# Fitting a minibinder to the helices of Hsc20

A phenylalanine projects from a helix of the Anaplasmataceae co-chaperone Hsc20, with aliphatic side chains and glutamates for neighbors. This surface was the target of a 66-residue minibinder. Every structure and outcome described here was computed, and none was confirmed by experiment.

Target: MYKDYFSLFKLKPQFSINMQTLEQNYIALQSNYHPDLFSLKLEKKLALDTITEINKAYQTLKSSIKRAEYLLEIKGITTNKNDINILEEIFNIQESNSIDLQNQILLSTKAMENAFSVEDFNEAAKQVVRLKYLKKIQEDRSITSCN

Starting binder: SMSEEEKAKKAAQRALELAQAIEFAGVVMKRIEKTGDEAEKAHLEKLLQKVVKKIKEMMAESEANQ

The predicted pose of the binder on its target:
């Protein structure tokens, strides 16, 4: 039984994590719970359920946005996807193709990282929402500009 | 010229963008109704005008591409 996804990988529950440690501990956990190591049918089912949860936890912590969302969730902080100030900023960015989207993503990422480092979880929640919208614009522009 | 698959992807993306703009307009309208701050209301009404103009432009572009 693990307290949270961070503890599953022997990490502190914080946004800034060592990705190499995450990867190494993920591989070690997979090796310990591989279903081929178990002879009983019930044990194989439990191993499959465990490895499924390990994979879910890994995918969550590997992604900076999903890791941020998860950390906010365990802190009891809700995000507001309909924050009018954020939505207006996003609309203005979408309206003007001259705005440097990559720079906005960089600035939002740094603001999110800083907010977590000073434990300003409300600001972190705002930047997570903003960053998700910015990434969506980036994805949409990639689709419409695909050669 | 674009393939049929590429045309379908772009049409689907335009439809998604239009739906998102309409949803955003709805959020702005609800905030206008609920705000007690006259300065915020005035700002949001200007914002709504911009969003509605963009929606009209997207609809006109979609019809031109039919």
């Amino acid at each position: 039984m693990y307290k949270d996804y961070f503890s599953l990988f022997k990490l502190k529950p914080q946004f800034s994590i060592n990705m190499q440690t995450l990867e190494q501990n993920y591989i070690a956990l997979q090796s310990n719970y591989h279903p081929d190591l178990f002879s009983l049918k019930l044990e194989k089912k439990l191993a499959l359920d465990t490895i499924t949860e390990i994979n879910k936890a890994y995918q969550t912590l590997k992604s900076s946005i999903k890791r941020a969302e998860y950390l906010l969730e365990i802190k009891g902080i809700t995000t507001n996807k309909n924050d009018i100030n954020i939505l207006e900023e996003i609309f203005n960015i979408q309206e003007s193709n001259s705005i440097d989207l990559q720079n906005q993503i960089l600035l939002s990422t740094k603001a999110m990282e800083n907010a977590f480092s000073v434990e300003d979880f409300n600001e972190a929640a705002k930047q997570v929402v903003r960053l998700k919208y910015l990434k969506k614009i980036q994805e949409d522009r990639s689709i419409t500009s695909c050669n | 010229s674009m393939s049929e698959e590429e045309k379908a992807k772009k049409a689907a993306q335009r439809a998604l963008e239009l739906a998102q703009a309409i949803e955003f307009a709805g959020v702005v309208m609800k905030r206008i109704e609920k705000t007690g701050d006259e300065a915020e209301k005035a700002h949001l009404e200007k914002l709504l005008q911009k969003v509605v103009k963009k929606i009209k432009e997207m609809m006109a572009e979609s019809e031109a591409n039919q």

That phenylalanine, F91, initially met binder F24 from helix 1 and K50, V51 and K54 from helix 2. Below, residues numbered 82 or higher are the target's, and the rest are the binder's. Each trial was compared with the baseline, the best design up to that point.

## Along helix 1 and toward I84

Trial 1 combined Q13L and V27L. Binder Q13 had rested against target D140 and T144, and V27 against N82 and L87. Predicted affinity was higher, and both mutations entered the baseline. L13 kept the same partners, while L27 retained only N82 and binder L44 loosened from I84. Leucine may have packed better at 13, but the contacts offered no clear explanation.

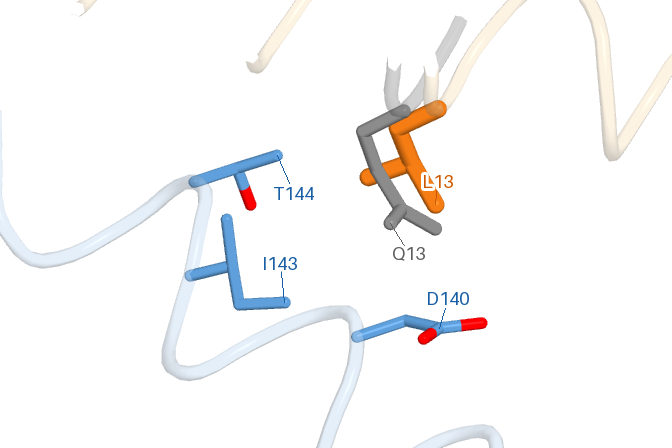
Q13L beside target D140, I143 and T144, with the old side chain gray, the new one orange and target residues blue. Dashes in these pictures mark polar contacts in a single prediction; the discussion ignores those that don't recur across predictions.

Trial 2 introduced E6S and L16D, where the old side chains only grazed target N147 and K136, respectively. The calculation disfavored the pair, so it was dropped. The binder could not be placed reliably, perhaps because serine and aspartate both support helices poorly.

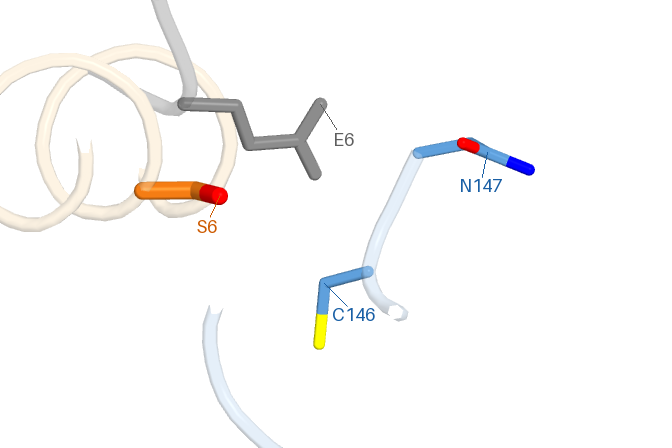
E6S near target C146 and N147.

In trial 3, K10T replaced a lysine lying against target T144, and L44R a leucine brushing I84. The predicted loss was large, and the baseline stood. No dependable arrangement emerged. Threonine might have weakened helix 1, or arginine might have brought charge into a nonpolar region.

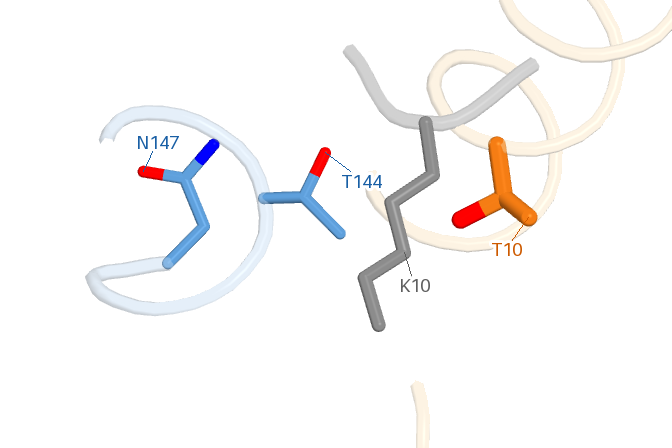
K10T near target T144 and N147.

## Around F91

Trial 4 made F24L and K50F. Both original residues touched target F91, and F24 also met L87. Predicted affinity was far lower, and neither mutation was kept. The complex was too uncertain to interpret, though a ring added at 50 apparently could not replace the one removed at 24.

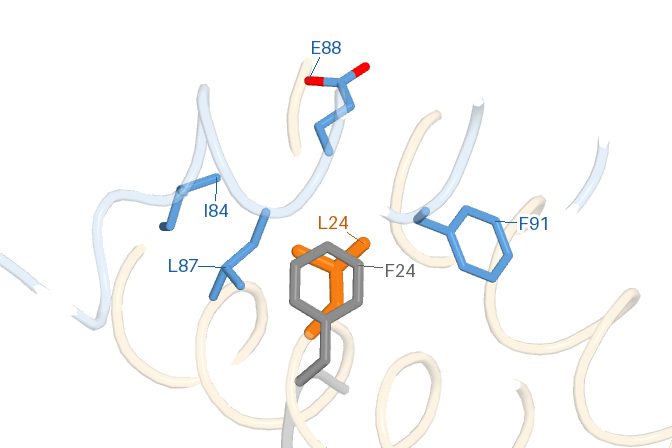
F24L among target I84, L87, E88 and F91.

Trial 5 changed the same phenylalanine with F24H and added K54R, at a lysine that lay against target F91 and formed a salt bridge with E95. This pair was predicted to be very damaging and was discarded. The binder's position became uncertain, possibly because the smaller, more polar histidine suited the hydrophobic patch poorly.

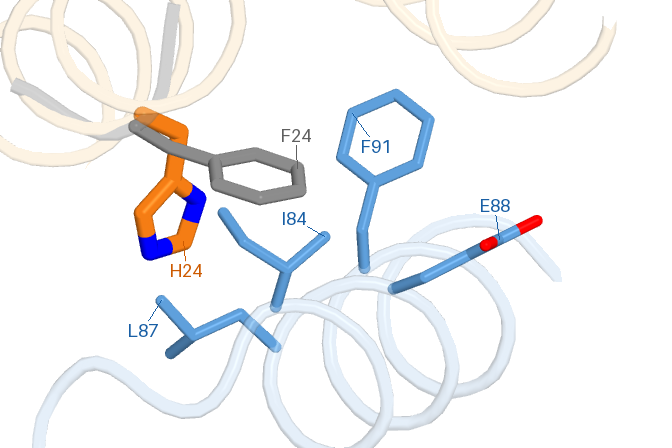
F24H overlaid on the earlier design's pose, with target I84, L87, E88 and F91.

## The T144 end and the E88–E95 stretch

Trial 6 paired K10L, at the lysine touching target T144, with A21N, at an alanine without a steady partner. The calculation favored the variant, which became the baseline. L10 only skimmed T144 and N21 only skimmed F91, but binder F24 gained contact with E88. The benefit may therefore have been indirect.

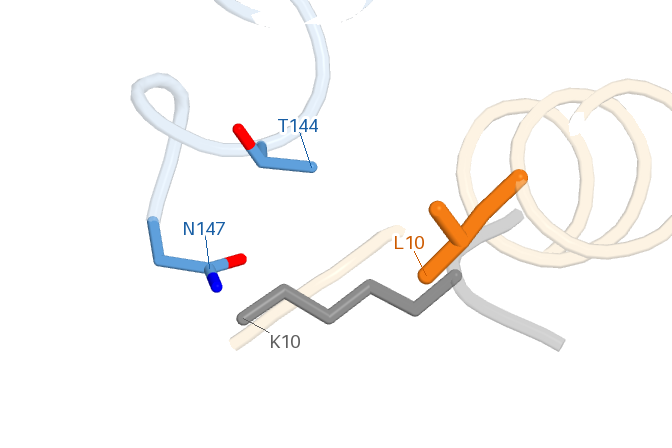
K10L beside target T144 and N147.

Trial 7 tested I22L and L47A. Binder I22 had no lasting target contact, whereas L47 leaned on E88. A large predicted loss left the baseline unchanged. No reliable complex was found. Alanine was plausibly too short to fill the leucine's space, although I22L could also have disturbed the binder's fold.

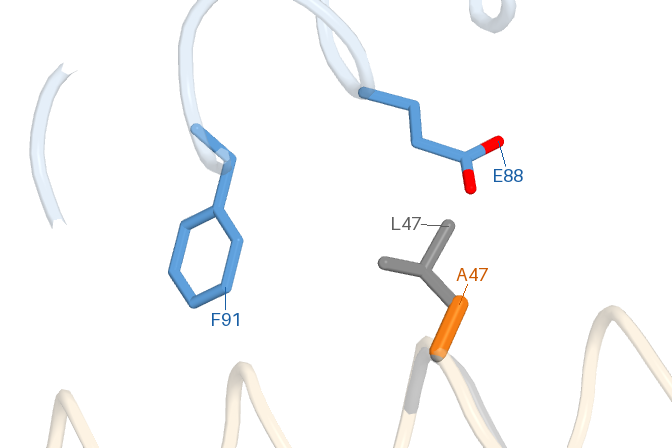
L47A superimposed on the earlier design's pose, near target E88 and F91.

In trial 8, L13N altered a leucine now against target D140 and I143, and K54L the lysine spanning F91 and E95. The mutations were expected to reduce affinity sharply and were set aside. The geometry was unresolved, but leucine cannot form a salt bridge and asparagine offers little nonpolar surface, so either could have contributed.

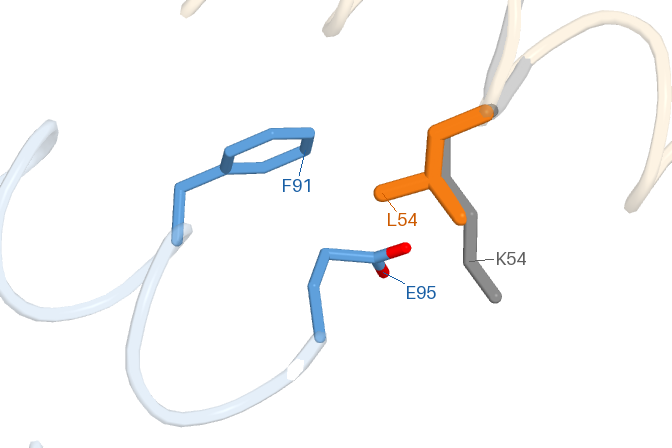
K54L laid onto the earlier design's pose, beside target F91 and E95.

Trial 9 brought F24Y and R31F. Binder F24 had contacted target L87, E88 and F91, while R31 met I84. The pair was strongly disfavored by the calculation and was not retained. Again the binder had no trustworthy placement. Tyrosine's hydroxyl may have been hard to bury, though no trial changed F24 alone.

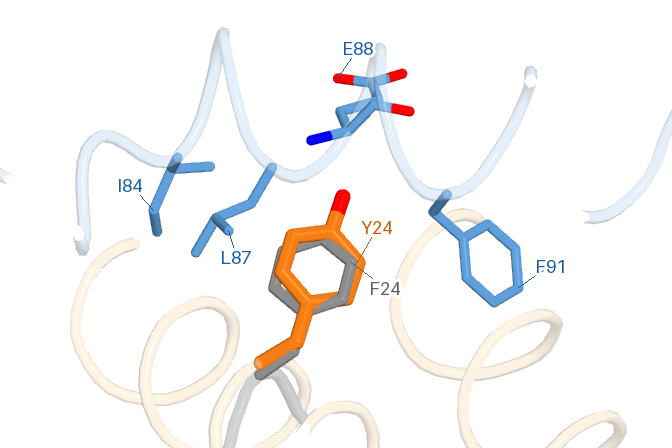
F24Y overlaid on the earlier design's pose, among target I84, L87, E88 and F91.

## Between Q94 and the Y133 helix

Trial 10 joined Q20R to V28L. Binder Q20 lacked a consistent partner, and V28 scarcely reached target I84. The result was a predicted gain, and both were carried forward. R20 lay along L87 and Y133 and hydrogen-bonded to Q94, while L28 settled against I84. Elsewhere, binder M2 met I143 and K9 formed a salt bridge with E139. The longer side chains probably spanned gaps that the originals had left open.

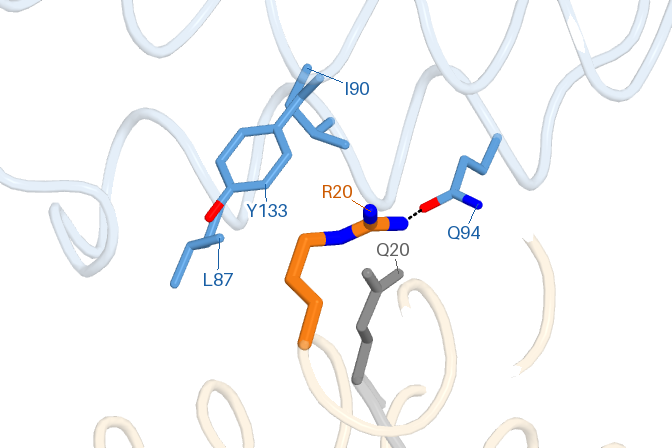
Q20R with target L87, I90, Q94 and Y133.

Trial 11 made E17T and M29R. Binder E17 had hydrogen-bonded to target Q94 while sitting near E95 and D140; M29 had no regular contact. These mutations were expected to enhance affinity and joined the baseline. T17 touched Q94 only lightly, R29 found no steady partner, and R20 added contact with I90. Relief of repulsion between negative charges may have outweighed the lost hydrogen bond.

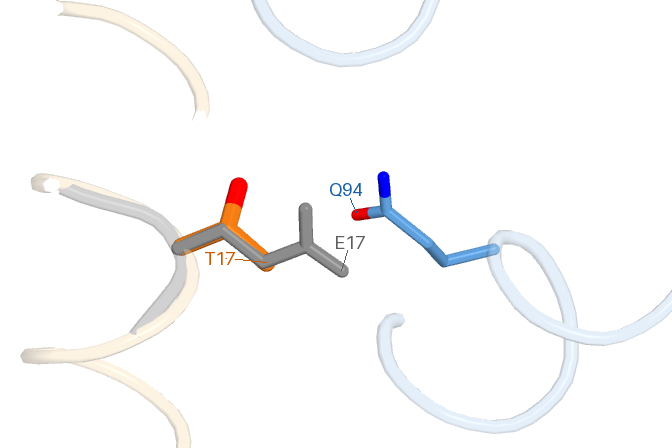
E17T beside target Q94.

## From K136 to N147

Trial 12 tried L13I and L16F. Binder L13 then covered target K136, E139 and D140, and L16 rested on K136. The pair was predicted to be tolerated, with no clear gain, so the leucines stayed. I13 lost K136 while F16 added Y133, changes that may have offset each other.

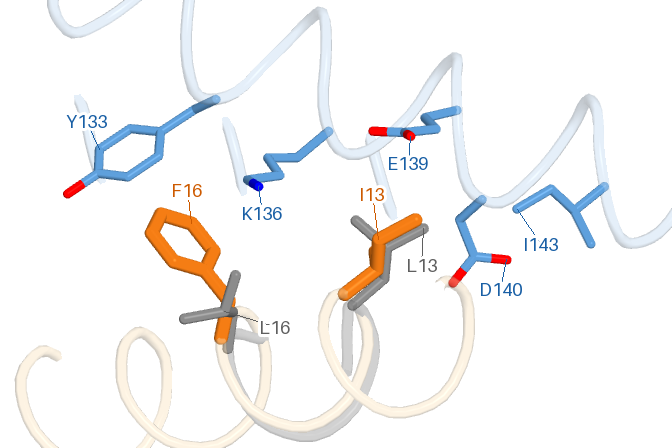
L13I and L16F with target Y133, K136, E139, D140 and I143.

Trial 13 combined K9R and E23V. Binder K9 had touched target I143 and formed a salt bridge with E139, and E23 had hydrogen-bonded to N82. Predicted to be advantageous, this variant became the baseline. R9 preserved the lysine's contacts, and V23 met N82 without the hydrogen bond. The contacts did not explain the gain, though shedding negative charge near an acidic surface might have helped.

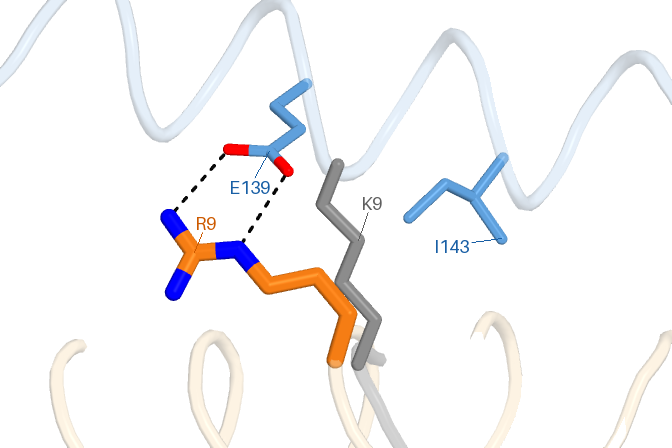
K9R beside target E139 and I143.

In trial 14, S1N changed a loop serine that grazed target N147, and E38P a helix 2 glutamate with no stable target contact. Predicted affinity was about the same, and neither was adopted. Neither new residue engaged the target steadily, which probably explained the indifference.

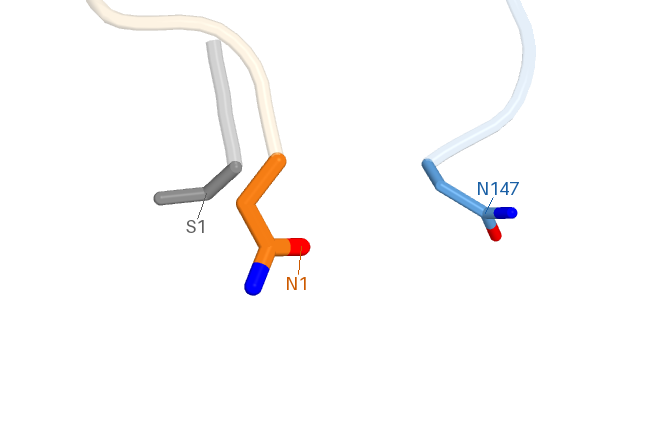
S1N near target N147.

Trial 15 introduced L13S and R20M. Binder L13 had lain across target K136, E139 and D140, while R20 touched L87, I90 and Y133 and bonded to Q94. Predicted affinity was lower, so the baseline held. S13 hydrogen-bonded to D140, M20 met Y133 and K136, and binder T17 and R31 gained contacts as M2 and R9 lost some. The new interactions apparently did not make up for leucine's packing and arginine's link between two target helices.

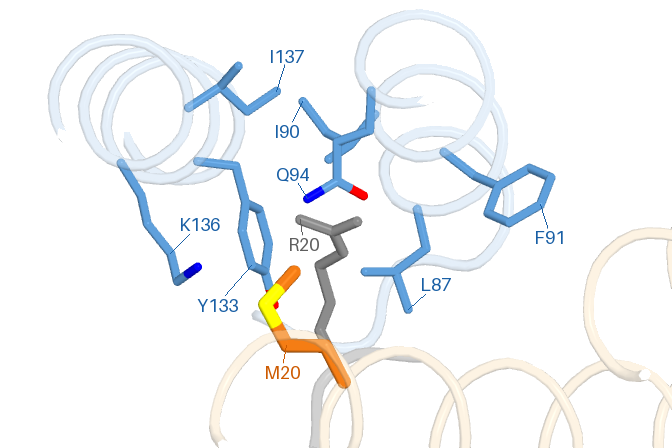
R20M with target L87, I90, F91, Q94, Y133, K136 and I137.

## Across the site, from I143 to F91

Trial 16 paired L10Y with K54R. Binder L10 now sat against target D140 and I143, and K54 against F91 and E95. There was a predicted loss, and the pair was dropped. R54 reproduced the lysine's interactions, but Y10 exchanged D140 for T144. Binder R14 lost its salt bridge to D140, L13 its contact with K136, and M2 its backbone hydrogen bond to N147. The bulky ring may have displaced this end of helix 1.

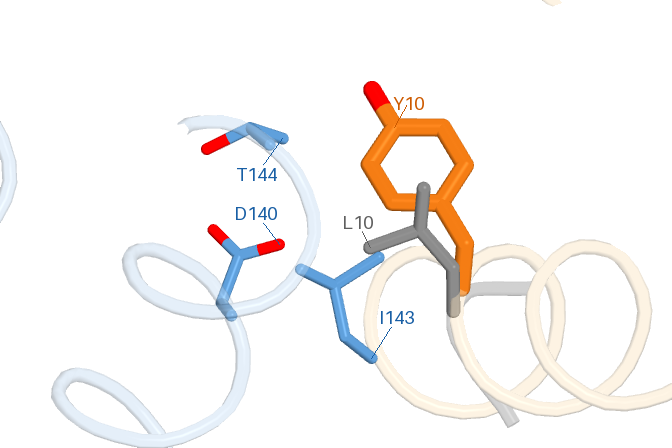
L10Y beside target D140, I143 and T144.

Trial 17 made R20Y, at the arginine linking target L87, I90, Q94 and Y133, and L28K, at the leucine on I84. The calculation strongly disfavored them, and neither was kept. With no credible placement to inspect, possible causes included a rigid ring replacing a flexible chain and a charge facing nonpolar I84.

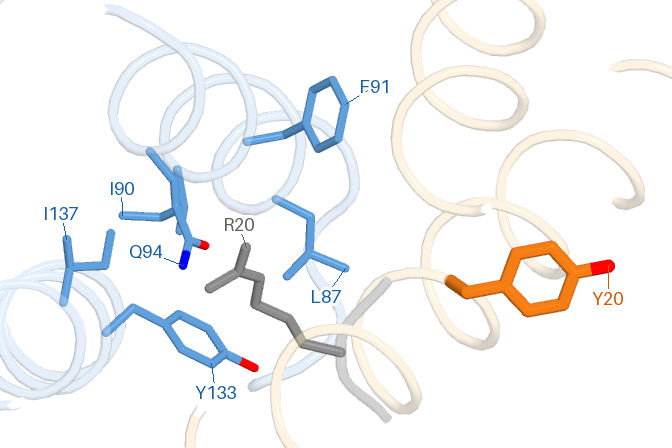
R20Y superimposed on the earlier design's pose, with target L87, I90, F91, Q94, Y133 and I137.

Trial 18 changed two residues touching target F91, through K50R and V51F. The combination was predicted to be highly damaging and was discarded. Both still met F91, and R50 added a salt bridge to E88 and a hydrogen bond to N92. However, the binder shifted: R9 and L13 reached T144, while M2 lost I143 and N147. Crowding around F91 may have cost more than the new bonds supplied.

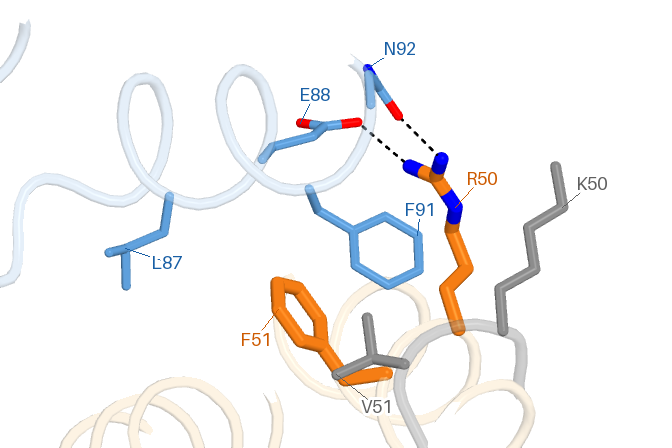
K50R and V51F with target L87, E88, F91 and N92.

Trial 19 combined M2L with K54R. Binder M2 had touched target I143 and N147, with a backbone hydrogen bond to the latter, and K54 had met F91 and E95. Predicted affinity was essentially unchanged, and the baseline remained. L2 kept the packing without the hydrogen bond, and R54 kept the salt bridge. This tolerance suggested that F24H and L10Y, rather than K54R, drove the losses in trials 5 and 16.

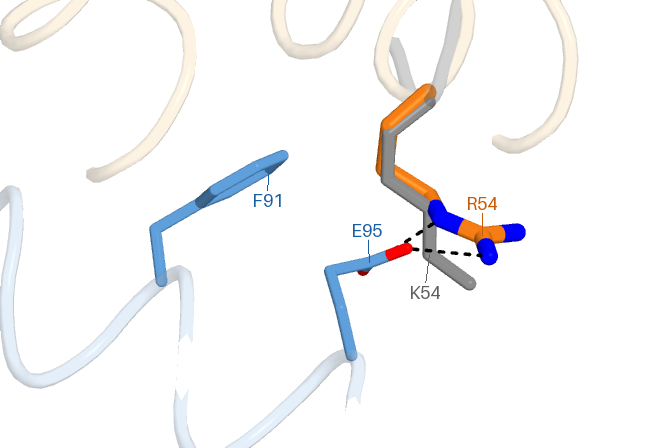
K54R beside target F91 and E95.

## The whole interface

The best design came from trial 13 and carried K9R, K10L, Q13L, E17T, Q20R, A21N, E23V, V27L, V28L and M29R. Its predicted affinity was far higher than the starting binder's, and its interface was modelled with confidence.

Final binder: SMSEEEKARLAALRALTLARNIVFAGLLRKRIEKTGDEAEKAHLEKLLQKVVKKIKEMMAESEANQ

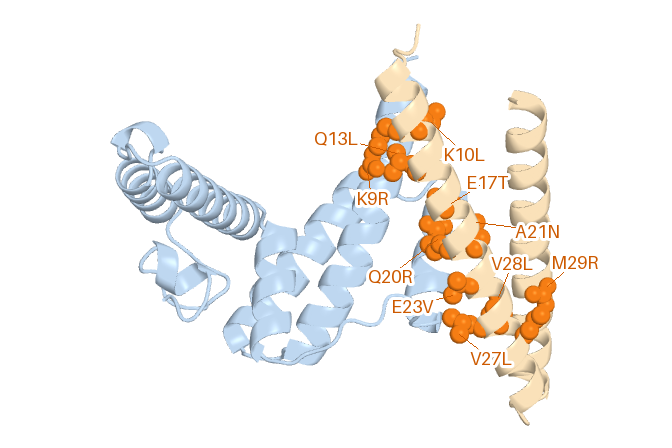
The final complex, with the target pale blue, the binder pale orange and side chains that differ from the start as orange spheres.

Because mutations came in pairs, the preferences of single positions remained inferences. Around target F91, the predictions favored keeping binder F24, L47, K50 and V51, with a positive side chain at 54 for E95. They favored arginine at 20, able to pack between helices while bonding to Q94, and aliphatic residues at 23, 27 and 28 over N82 and I84. Along the target's K136–T144 stretch, they favored leucine-sized side chains at 10 and 13, with R9 and R14 pairing with E139 and D140.

The predictions argued against acidic residues at binder positions 16, 17 and 23, small polar ones at 13, and positive charges at 28 or 44 near target I84. They also disfavored designs that replaced F24, shortened L47, or added bulky rings at 10, 50 or 51.